# Antibody variants against a lipoyl-binding domain

Our target is a lipoyl-binding domain-containing protein from Actinomycetes.

Here is the target sequence we use: MGDVVPVKMPKLTMAATEATFLEWLVEDGAAVAEGEPIYTVATDKVENEVESPATGTLRHGDAEPETDYPVGTQLGMIETR

And here is the starting antibody Fv, with each chain numbered sequentially: VH: QVQLQESGPGLVKPSETLSLTCTVSGFSISGLERHWVRQAPGKGLEWLGVILNRELTTYNTPFTSRLTISVDTSKNQFSLKLSSVTAADTAVYYCARLGDTEDEHWGQGTLVTVSS VL: EIVLTQSPDFQSVTPKEKVTITCRASQSVRSWLHWYQQKPDQSPKLLIKHATTLESGIPSRFSGSGSGTDFTLTINSLEAEDAATYYCQQDELTPYTFGQGTKLEIK

Co-folded model of the target and the binder:
């Protein structure tokens, strides 16, 4: 039994309803630590690194570069086993 | 606009496999996850699982040995198979896509009855 | 597995009154807690996402608050059309889970 923590498009500002997915910083299937940057996103004029919500194995979803996704969209997951 | 519609047999015999297909129509630049949720008559909602891509699924714990969720991108469909069903699997089954700025994308639901 | 416990299970309410429904998580879900409304024979309808964000098209009498383990859905001035069952739902950690539901009826 392994728990999965979803990797989600973050709410970067109180008013934001979506953000642009830019790229993964860590390859699919690689180990990540909680707090480690794992992908980048952009709003208007600012790019941000987003940190892993948990320690485990990162799995990529189907997010495409340079594509807008609503806040809360699951972009991938962390397998914590 | 995005629409989801469940289809499949409404009656399944005990010990057999329940098989449903969710057909997605319309185009959307959002929504990466495809979920199945069910609701037994008069009961609450129960999440079954999600598929992110052909290689990446996650199932609710009681279903890990019986449930398969798959996707066929060429047909814009995703599917649920639940093996070895019993009367406890009688429920309305919903497919859903989440992660969109529009209204929630749920199918209308389809009742599957497992006759004992 | 994160258990979501709602309170109350059932409430009969007078129109125009304030209604408060609580949801307690067995461990922190941070703000990944959502509220749904379901009317008989209908699919669930998202009301509040991320604990506090009102979904587009939902009346402003609905609001959500809380973070971590304790969350509240408030209907500020109940209308007849708000008679329904309400569920909280978390997607912080799989398996994703729903609360047991709170049924509201109009007196």
């Amino acid at each position: 039994m392994g728990d999965v923590v979803p990797v989600k498009m973050p709410k970067l500002t109180m008013a934001a309803t979506e953000a642009t997915f830019l790229e993964w910083l860590v390859e699919d299937g690689a180990a990540v630590a909680e707090g480690e940057p794992i992908y980048t996103v952009a709003t208007d004029k600012v790019e941000n690194e987003v940190e892993s919500p948990a320690t485990g194995t990162l799995r990529h979803g189907d997010a495409e570069p340079e594509t807008d996704y609503p806040v809360g969209t699951q972009l991938g997951m962390i397998e914590t086993r | 606009q995005v629409q989801l519609q469940e289809s499949g047999p409404g009656l399944v015999k005990p010990s057999e496999t329940l098989s449903l297909t969710c057909t997605v129509s319309g185009f959307s630049i959002s929504g990466l996850e495809r979920h199945w949720v069910r609701q037994a008559p008069g009961k609450g909602l129960e999440w079954l699982g999600v598929i992110l891509n052909r290689e990446l699924t996650t199932y609710n714990t009681p279903f890990t040995s019986r449930l398969t969720i798959s996707v066929d991108t060429s047909k814009n469909q995703f599917s649920l198979k639940l093996s070895s069903v019993t009367a406890a699997d009688t429920a309305v089954y919903y497919c859903a896509r989440l992660g969109d700025t529009e209204d929630e994308h749920w199918g209308q639901g389809t009742l599957v009855t497992v006759s004992s | 597995e994160i258990v979501l416990t709602q309170s109350p299970d059932f409430q009969s309410v007078t129109p125009k009154e304030k209604v408060t429904i609580t949801c307690r998580a067995s461990q922190s879900v941070r703000s990944w807690l959502h509220w749904y409304q379901q009317k008989p024979d209908q699919s669930p309808k998202l009301l509040i996402k991320h604990a506090t964000t009102l979904e587009s098209g939902i009346p402003s009498r609905f609001s959500g608050s809380g973070s971590g383990t304790d969350f509240t859905l408030t209907i500020n001035s109940l209308e007849a059309e708000d008679a329904a069952t309400y569920y909280c739902q978390q997607d912080e950690l799989t398996p994703y889970t729903f609360g047991q539901g709170t049924k509201l009826e109009i007196k």

All the structures and effects on binding are a computer model's informed guesses, and none has been measured.

## Candidate 1: heavy R54P + light D91S

We begin with two swaps. Heavy R54, in CDR-H2, has no lasting contact with the target. Light D91, in CDR-L3, holds target K8 through a salt bridge and a backbone hydrogen bond.

Our model suggests that the pair enhances recognition of the target, so this becomes the incumbent, the design we build on. Light S91 hydrogen-bonds to target K8, and heavy D100 takes over the salt bridge. The lysine may be better served this way, though we can't credit either swap alone.

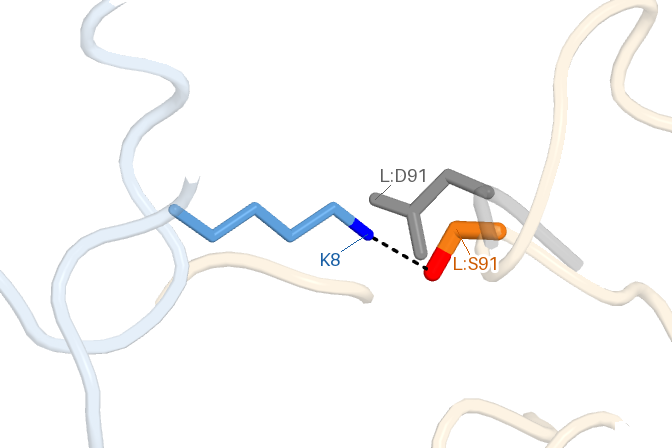
Light D91S is shown beside target K8, with the old side chain gray, the new one orange and the target blue. Throughout, dashed lines are the polar contacts of just the one model drawn; the text goes by what most predictions agree on, which may be fewer bonds.

## Candidate 2: light T94R

Further along CDR-L3, light T94 hydrogen-bonds to the backbone of target V4, on a strand, through both its backbone and its hydroxyl.

With this swap, the antibody ends up binding worse in the prediction. Arginine keeps the backbone pairing, lies against target V4 and P6, and bonds to target Q74. Perhaps that doesn't repay losing the hydroxyl's bond and putting a charge beside nonpolar residues.

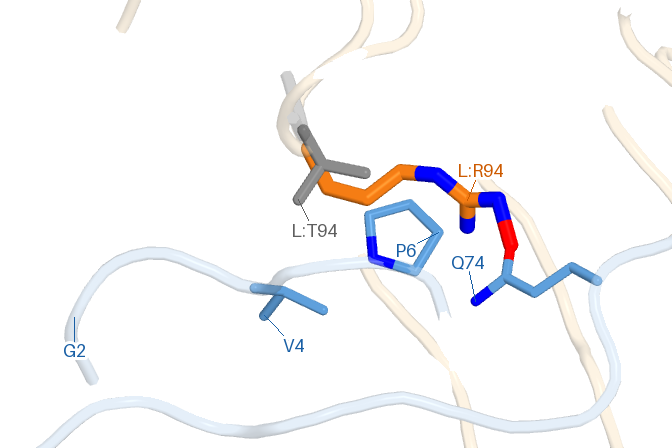
Light T94R is shown with target G2, V4, P6 and Q74.

## Candidate 3: light L93F

Next door, light L93 rests against target V5.

With phenylalanine installed, we expect an inferior binder. The ring still meets target V5, but light Y96 loses target P6, and heavy N53 loses its hydrogen bond to target D62. The extra bulk may nudge the whole fit.

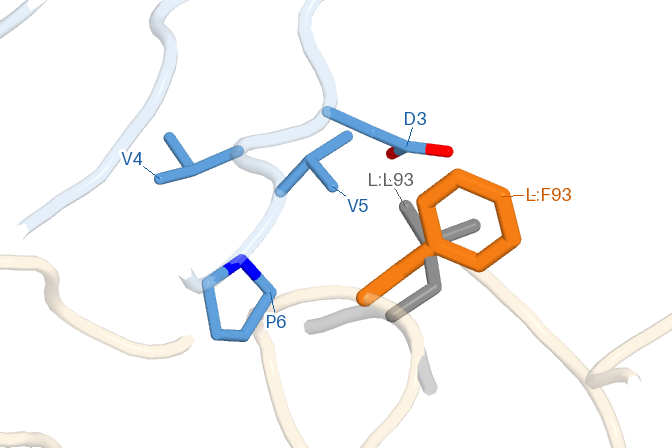
Light L93F is shown with target D3, V4, V5 and P6.

## Candidate 4: heavy L52H + light T94V

Heavy L52, in CDR-H2, sits against target Q74, G76 and M77. Light T94, you'll recall, bonds to target V4.

These swaps leave the predicted hold far looser than the incumbent's. The model can't place the antibody reliably, so we have no new contacts to read. Losing a greasy side chain or losing a hydroxyl could each be responsible.

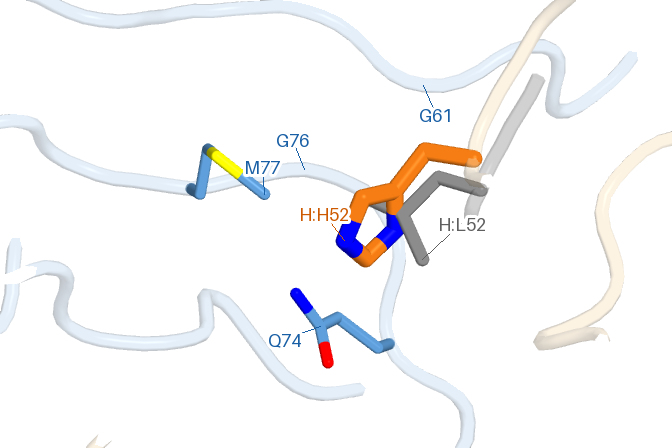
Heavy L52H is shown with target G61, Q74, G76 and M77.

## Candidate 5: heavy R97S

Now we move to the base of CDR-H3, where heavy R97 only grazes target T73.

Our model suggests that serine here hinders recognition. It finds no stable partner, and although some contacts form elsewhere, heavy N53 lets go of target D62 and heavy T101 of target G72. The arginine may help hold the loops in position.

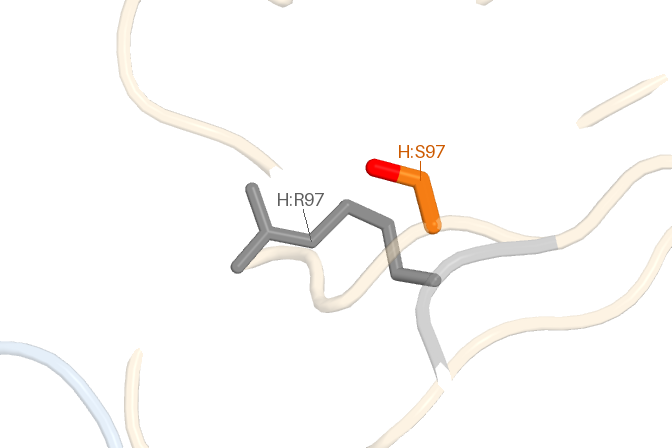
Heavy R97S is shown with the old binder laid onto the new pose and no target residue near enough to draw.

## Candidate 6: heavy L56Y + heavy D100L

Heavy L56, in CDR-H2, leans on target R59, while heavy D100, in CDR-H3, makes that salt bridge to target K8.

As for this pair, the modelled antibody ends up binding far worse, with no trustworthy arrangement to inspect. Taking away the lysine's charged partner is a plausible cost, but so is the larger ring.

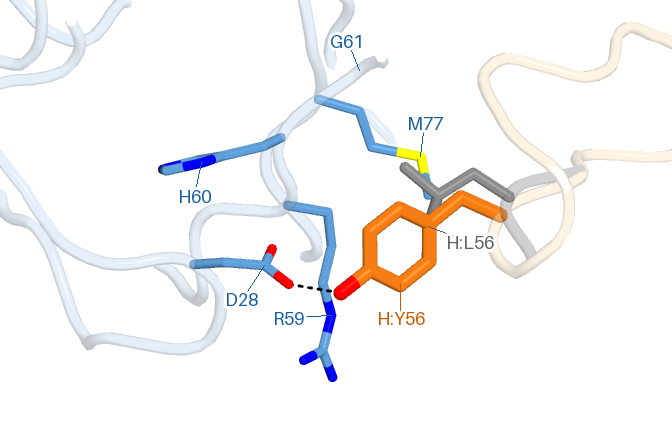
Heavy L56Y is shown with target D28, R59, H60, G61 and M77.

## Candidate 7: heavy E33H

Over in CDR-H1, heavy E33 lies against target Q74 and hydrogen-bonds to its backbone.

With histidine in place, the design is predicted to prove inferior. The ring touches and bonds to target T73 instead. Glutamate, a flexible and strong hydrogen-bond acceptor, probably suits that stretch of backbone better.

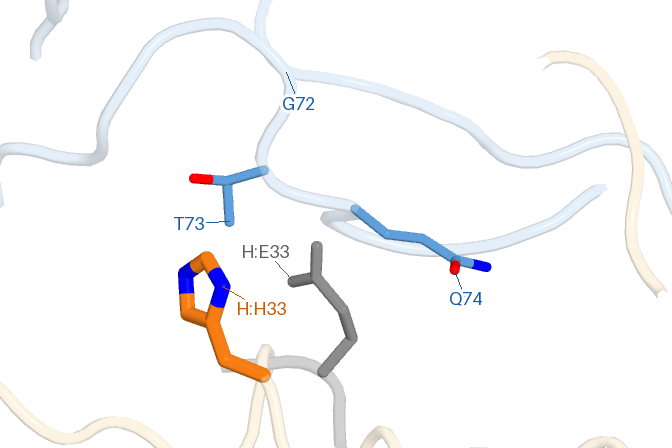
Heavy E33H is shown with target G72, T73 and Q74.

## Candidate 8: light T94Y

Our incumbent is still candidate 1, with light T94 bonded to the backbone of target V4.

Tyrosine leaves the computed hold far tighter, and we carry it forward. The backbone pairing survives, the ring covers target V4, P6 and Q74, and a hydrogen bond reaches that same glutamine. Arginine found similar partners, so the likely difference is chemistry: a flat, uncharged ring suits this largely nonpolar patch.

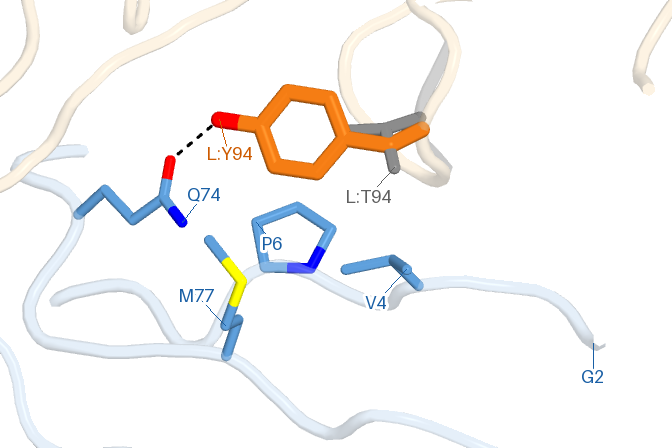
Light T94Y is shown with target G2, V4, P6, Q74 and M77.

## Candidate 9: heavy L52V

Let's return to heavy L52, which spans target Q74, G76 and M77.

Our model suggests that valine weakens recognition. Of those three target residues, it reaches only Q74. It is still hydrophobic, but apparently too short to cover the strand.

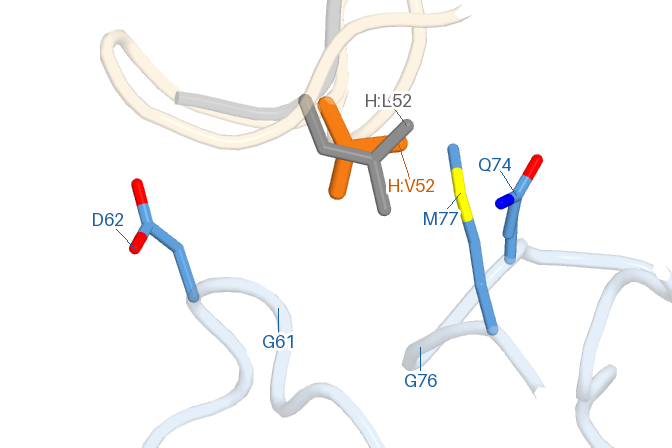
Heavy L52V is shown with target G61, D62, Q74, G76 and M77.

## Candidate 10: heavy N53F

The neighbor in CDR-H2, heavy N53, touches target D62 and hydrogen-bonds to it.

As for phenylalanine, predicted binding ends up far worse. The ring still touches target D62, which now bonds to the backbone of heavy G31, but heavy L32 loses target A63, Y69 and T73. A big nonpolar group probably sits poorly against the aspartate and disturbs CDR-H1.

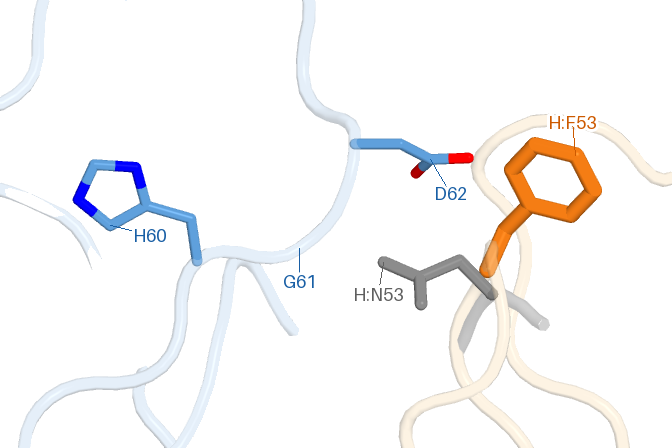
Heavy N53F is shown with target H60, G61 and D62.

## Candidate 11: heavy N53S

We start again from that asparagine and its bond to target D62.

With serine installed, we expect a superior binder, and it becomes the incumbent. Serine nestles against target G61 and D62. That aspartate gains a salt bridge to heavy R34 and bonds to the backbones of heavy G31 and L52. Heavy L32 loses some contact here too, but the small side chain seems to make room for its neighbors to engage.

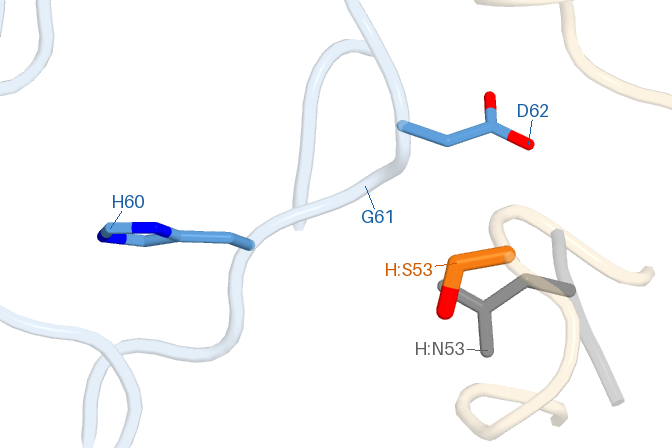
Heavy N53S is shown with target H60, G61 and D62.

## Candidate 12: heavy D103Y

Back in CDR-H3, heavy D103 rests on target P70.

This swap leaves the modelled hold looser. Tyrosine still meets the proline, but heavy R97 loses a hydrogen bond to target T73, and heavy E102 no longer rests against target V71. The ring may unsettle the loop around it.

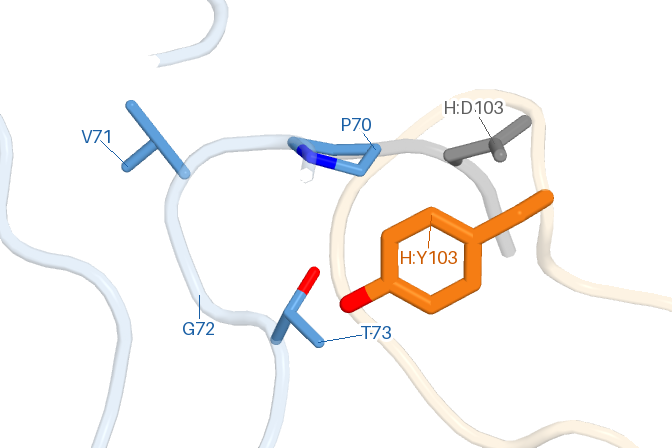
Heavy D103Y is shown with target P70, V71, G72 and T73.

## Candidate 13: heavy L56I + heavy G99E

Heavy L56 now contacts target R59 and M77. Heavy G99, in CDR-H3, just brushes target V71, G72 and T73.

Our model suggests that the pair greatly hinders recognition. Isoleucine keeps both partners, and glutamate only skims target P70 and T73. Meanwhile heavy G31, R97 and L98 lose hydrogen bonds to the target. Crowding where the glycine was is a reasonable suspicion, but we can't separate the swaps.

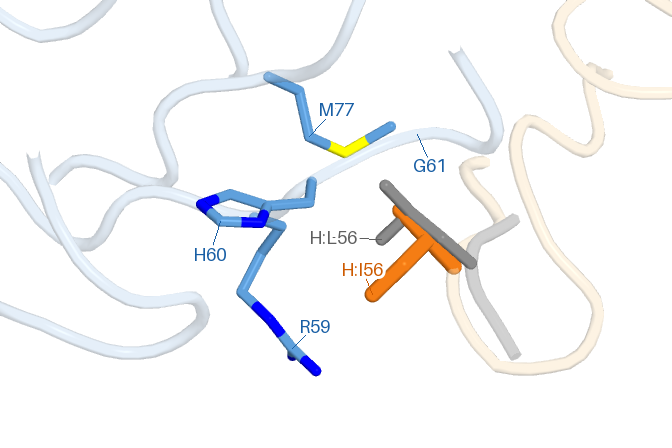
Heavy L56I is shown with target R59, H60, G61 and M77.

## Candidate 14: heavy R34H + heavy L52N

Both residues hold target D62: heavy R34, in CDR-H1, by a salt bridge, and heavy L52 through its backbone. The leucine also covers target G76 and M77.

With these two swaps, the antibody is predicted to end up binding worse. Histidine makes no lasting contact, and asparagine turns to target Q74, bonding to its backbone. That seems a poor trade for a charge pair and a hydrophobic contact, whichever matters more.

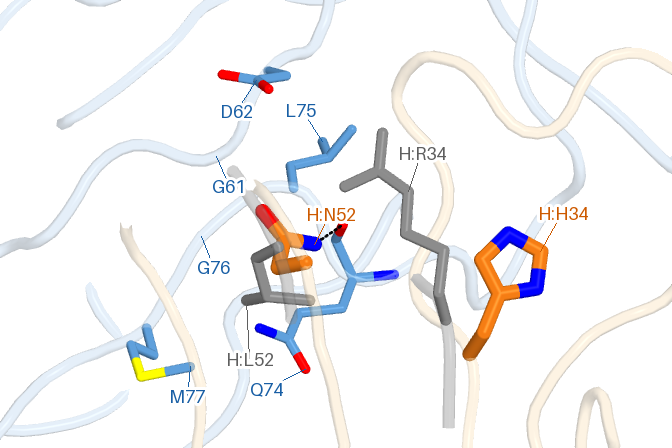
Heavy R34H + heavy L52N are shown with target G61, D62, Q74, L75, G76 and M77.

## Candidate 15: heavy L56W

Here we change only heavy L56, which lies against target R59 and M77.

With tryptophan installed, we expect a far inferior binder. It keeps target R59 but loses target M77, and heavy T58 and light Y94 also lose that methionine. The large ring may prop this side of the interface open.

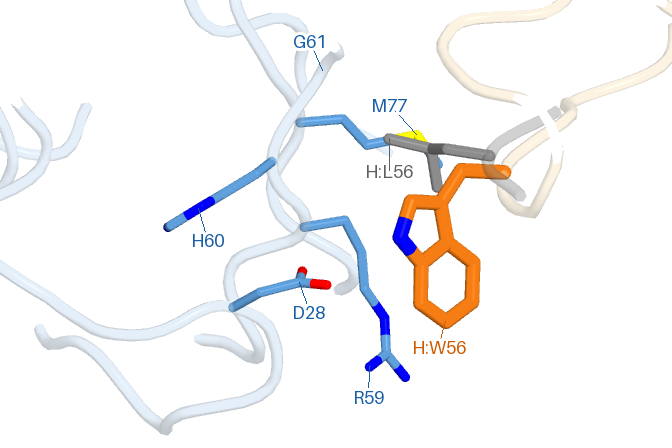
Heavy L56W is shown with target D28, R59, H60, G61 and M77.

## Heavy N53S + heavy R54P + light D91S + light T94Y

So the best design overall is candidate 11, which carries these four swaps and is predicted to bind far better than the start.

Here is its sequence: VH: QVQLQESGPGLVKPSETLSLTCTVSGFSISGLERHWVRQAPGKGLEWLGVILSPELTTYNTPFTSRLTISVDTSKNQFSLKLSSVTAADTAVYYCARLGDTEDEHWGQGTLVTVSS VL: EIVLTQSPDFQSVTPKEKVTITCRASQSVRSWLHWYQQKPDQSPKLLIKHATTLESGIPSRFSGSGSGTDFTLTINSLEAEDAATYYCQQSELYPYTFGQGTKLEIK

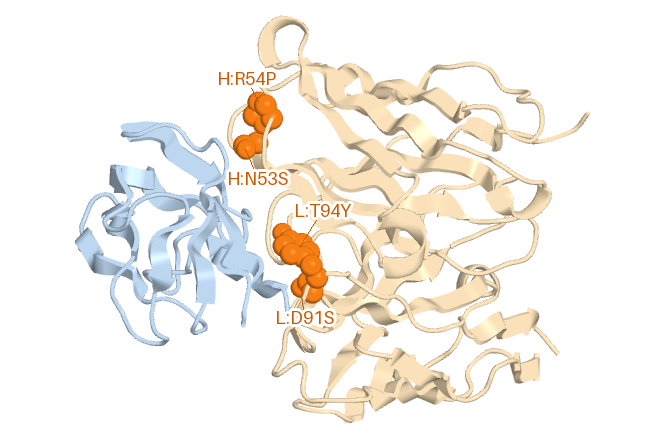
The whole final complex is shown with the target pale blue, the binder pale orange and the side chains that differ from the start as orange spheres.

What does this target want? On the light chain, the predictions favor tyrosine at 94, pairing with the target backbone at V4, covering target P6 and bonding to target Q74. They prefer leucine to phenylalanine at light 93. In the favored design, target K8 meets light W32, a small polar residue at light 91 and an acid at heavy 100.

On the heavy chain, they favor a small serine at 53, with arginine at 34 pairing with target D62. They favor leucines at heavy 52 and 56 around target M77, and glutamate at heavy 33 for the backbone of target Q74. Along the target's P70 to T73 stretch, they favor keeping heavy R97 and D103, and possibly heavy G99.

And they steer us away from bulky rings at heavy 53, 56 and 103, a shortened side chain at heavy 52, and arginine at light 94.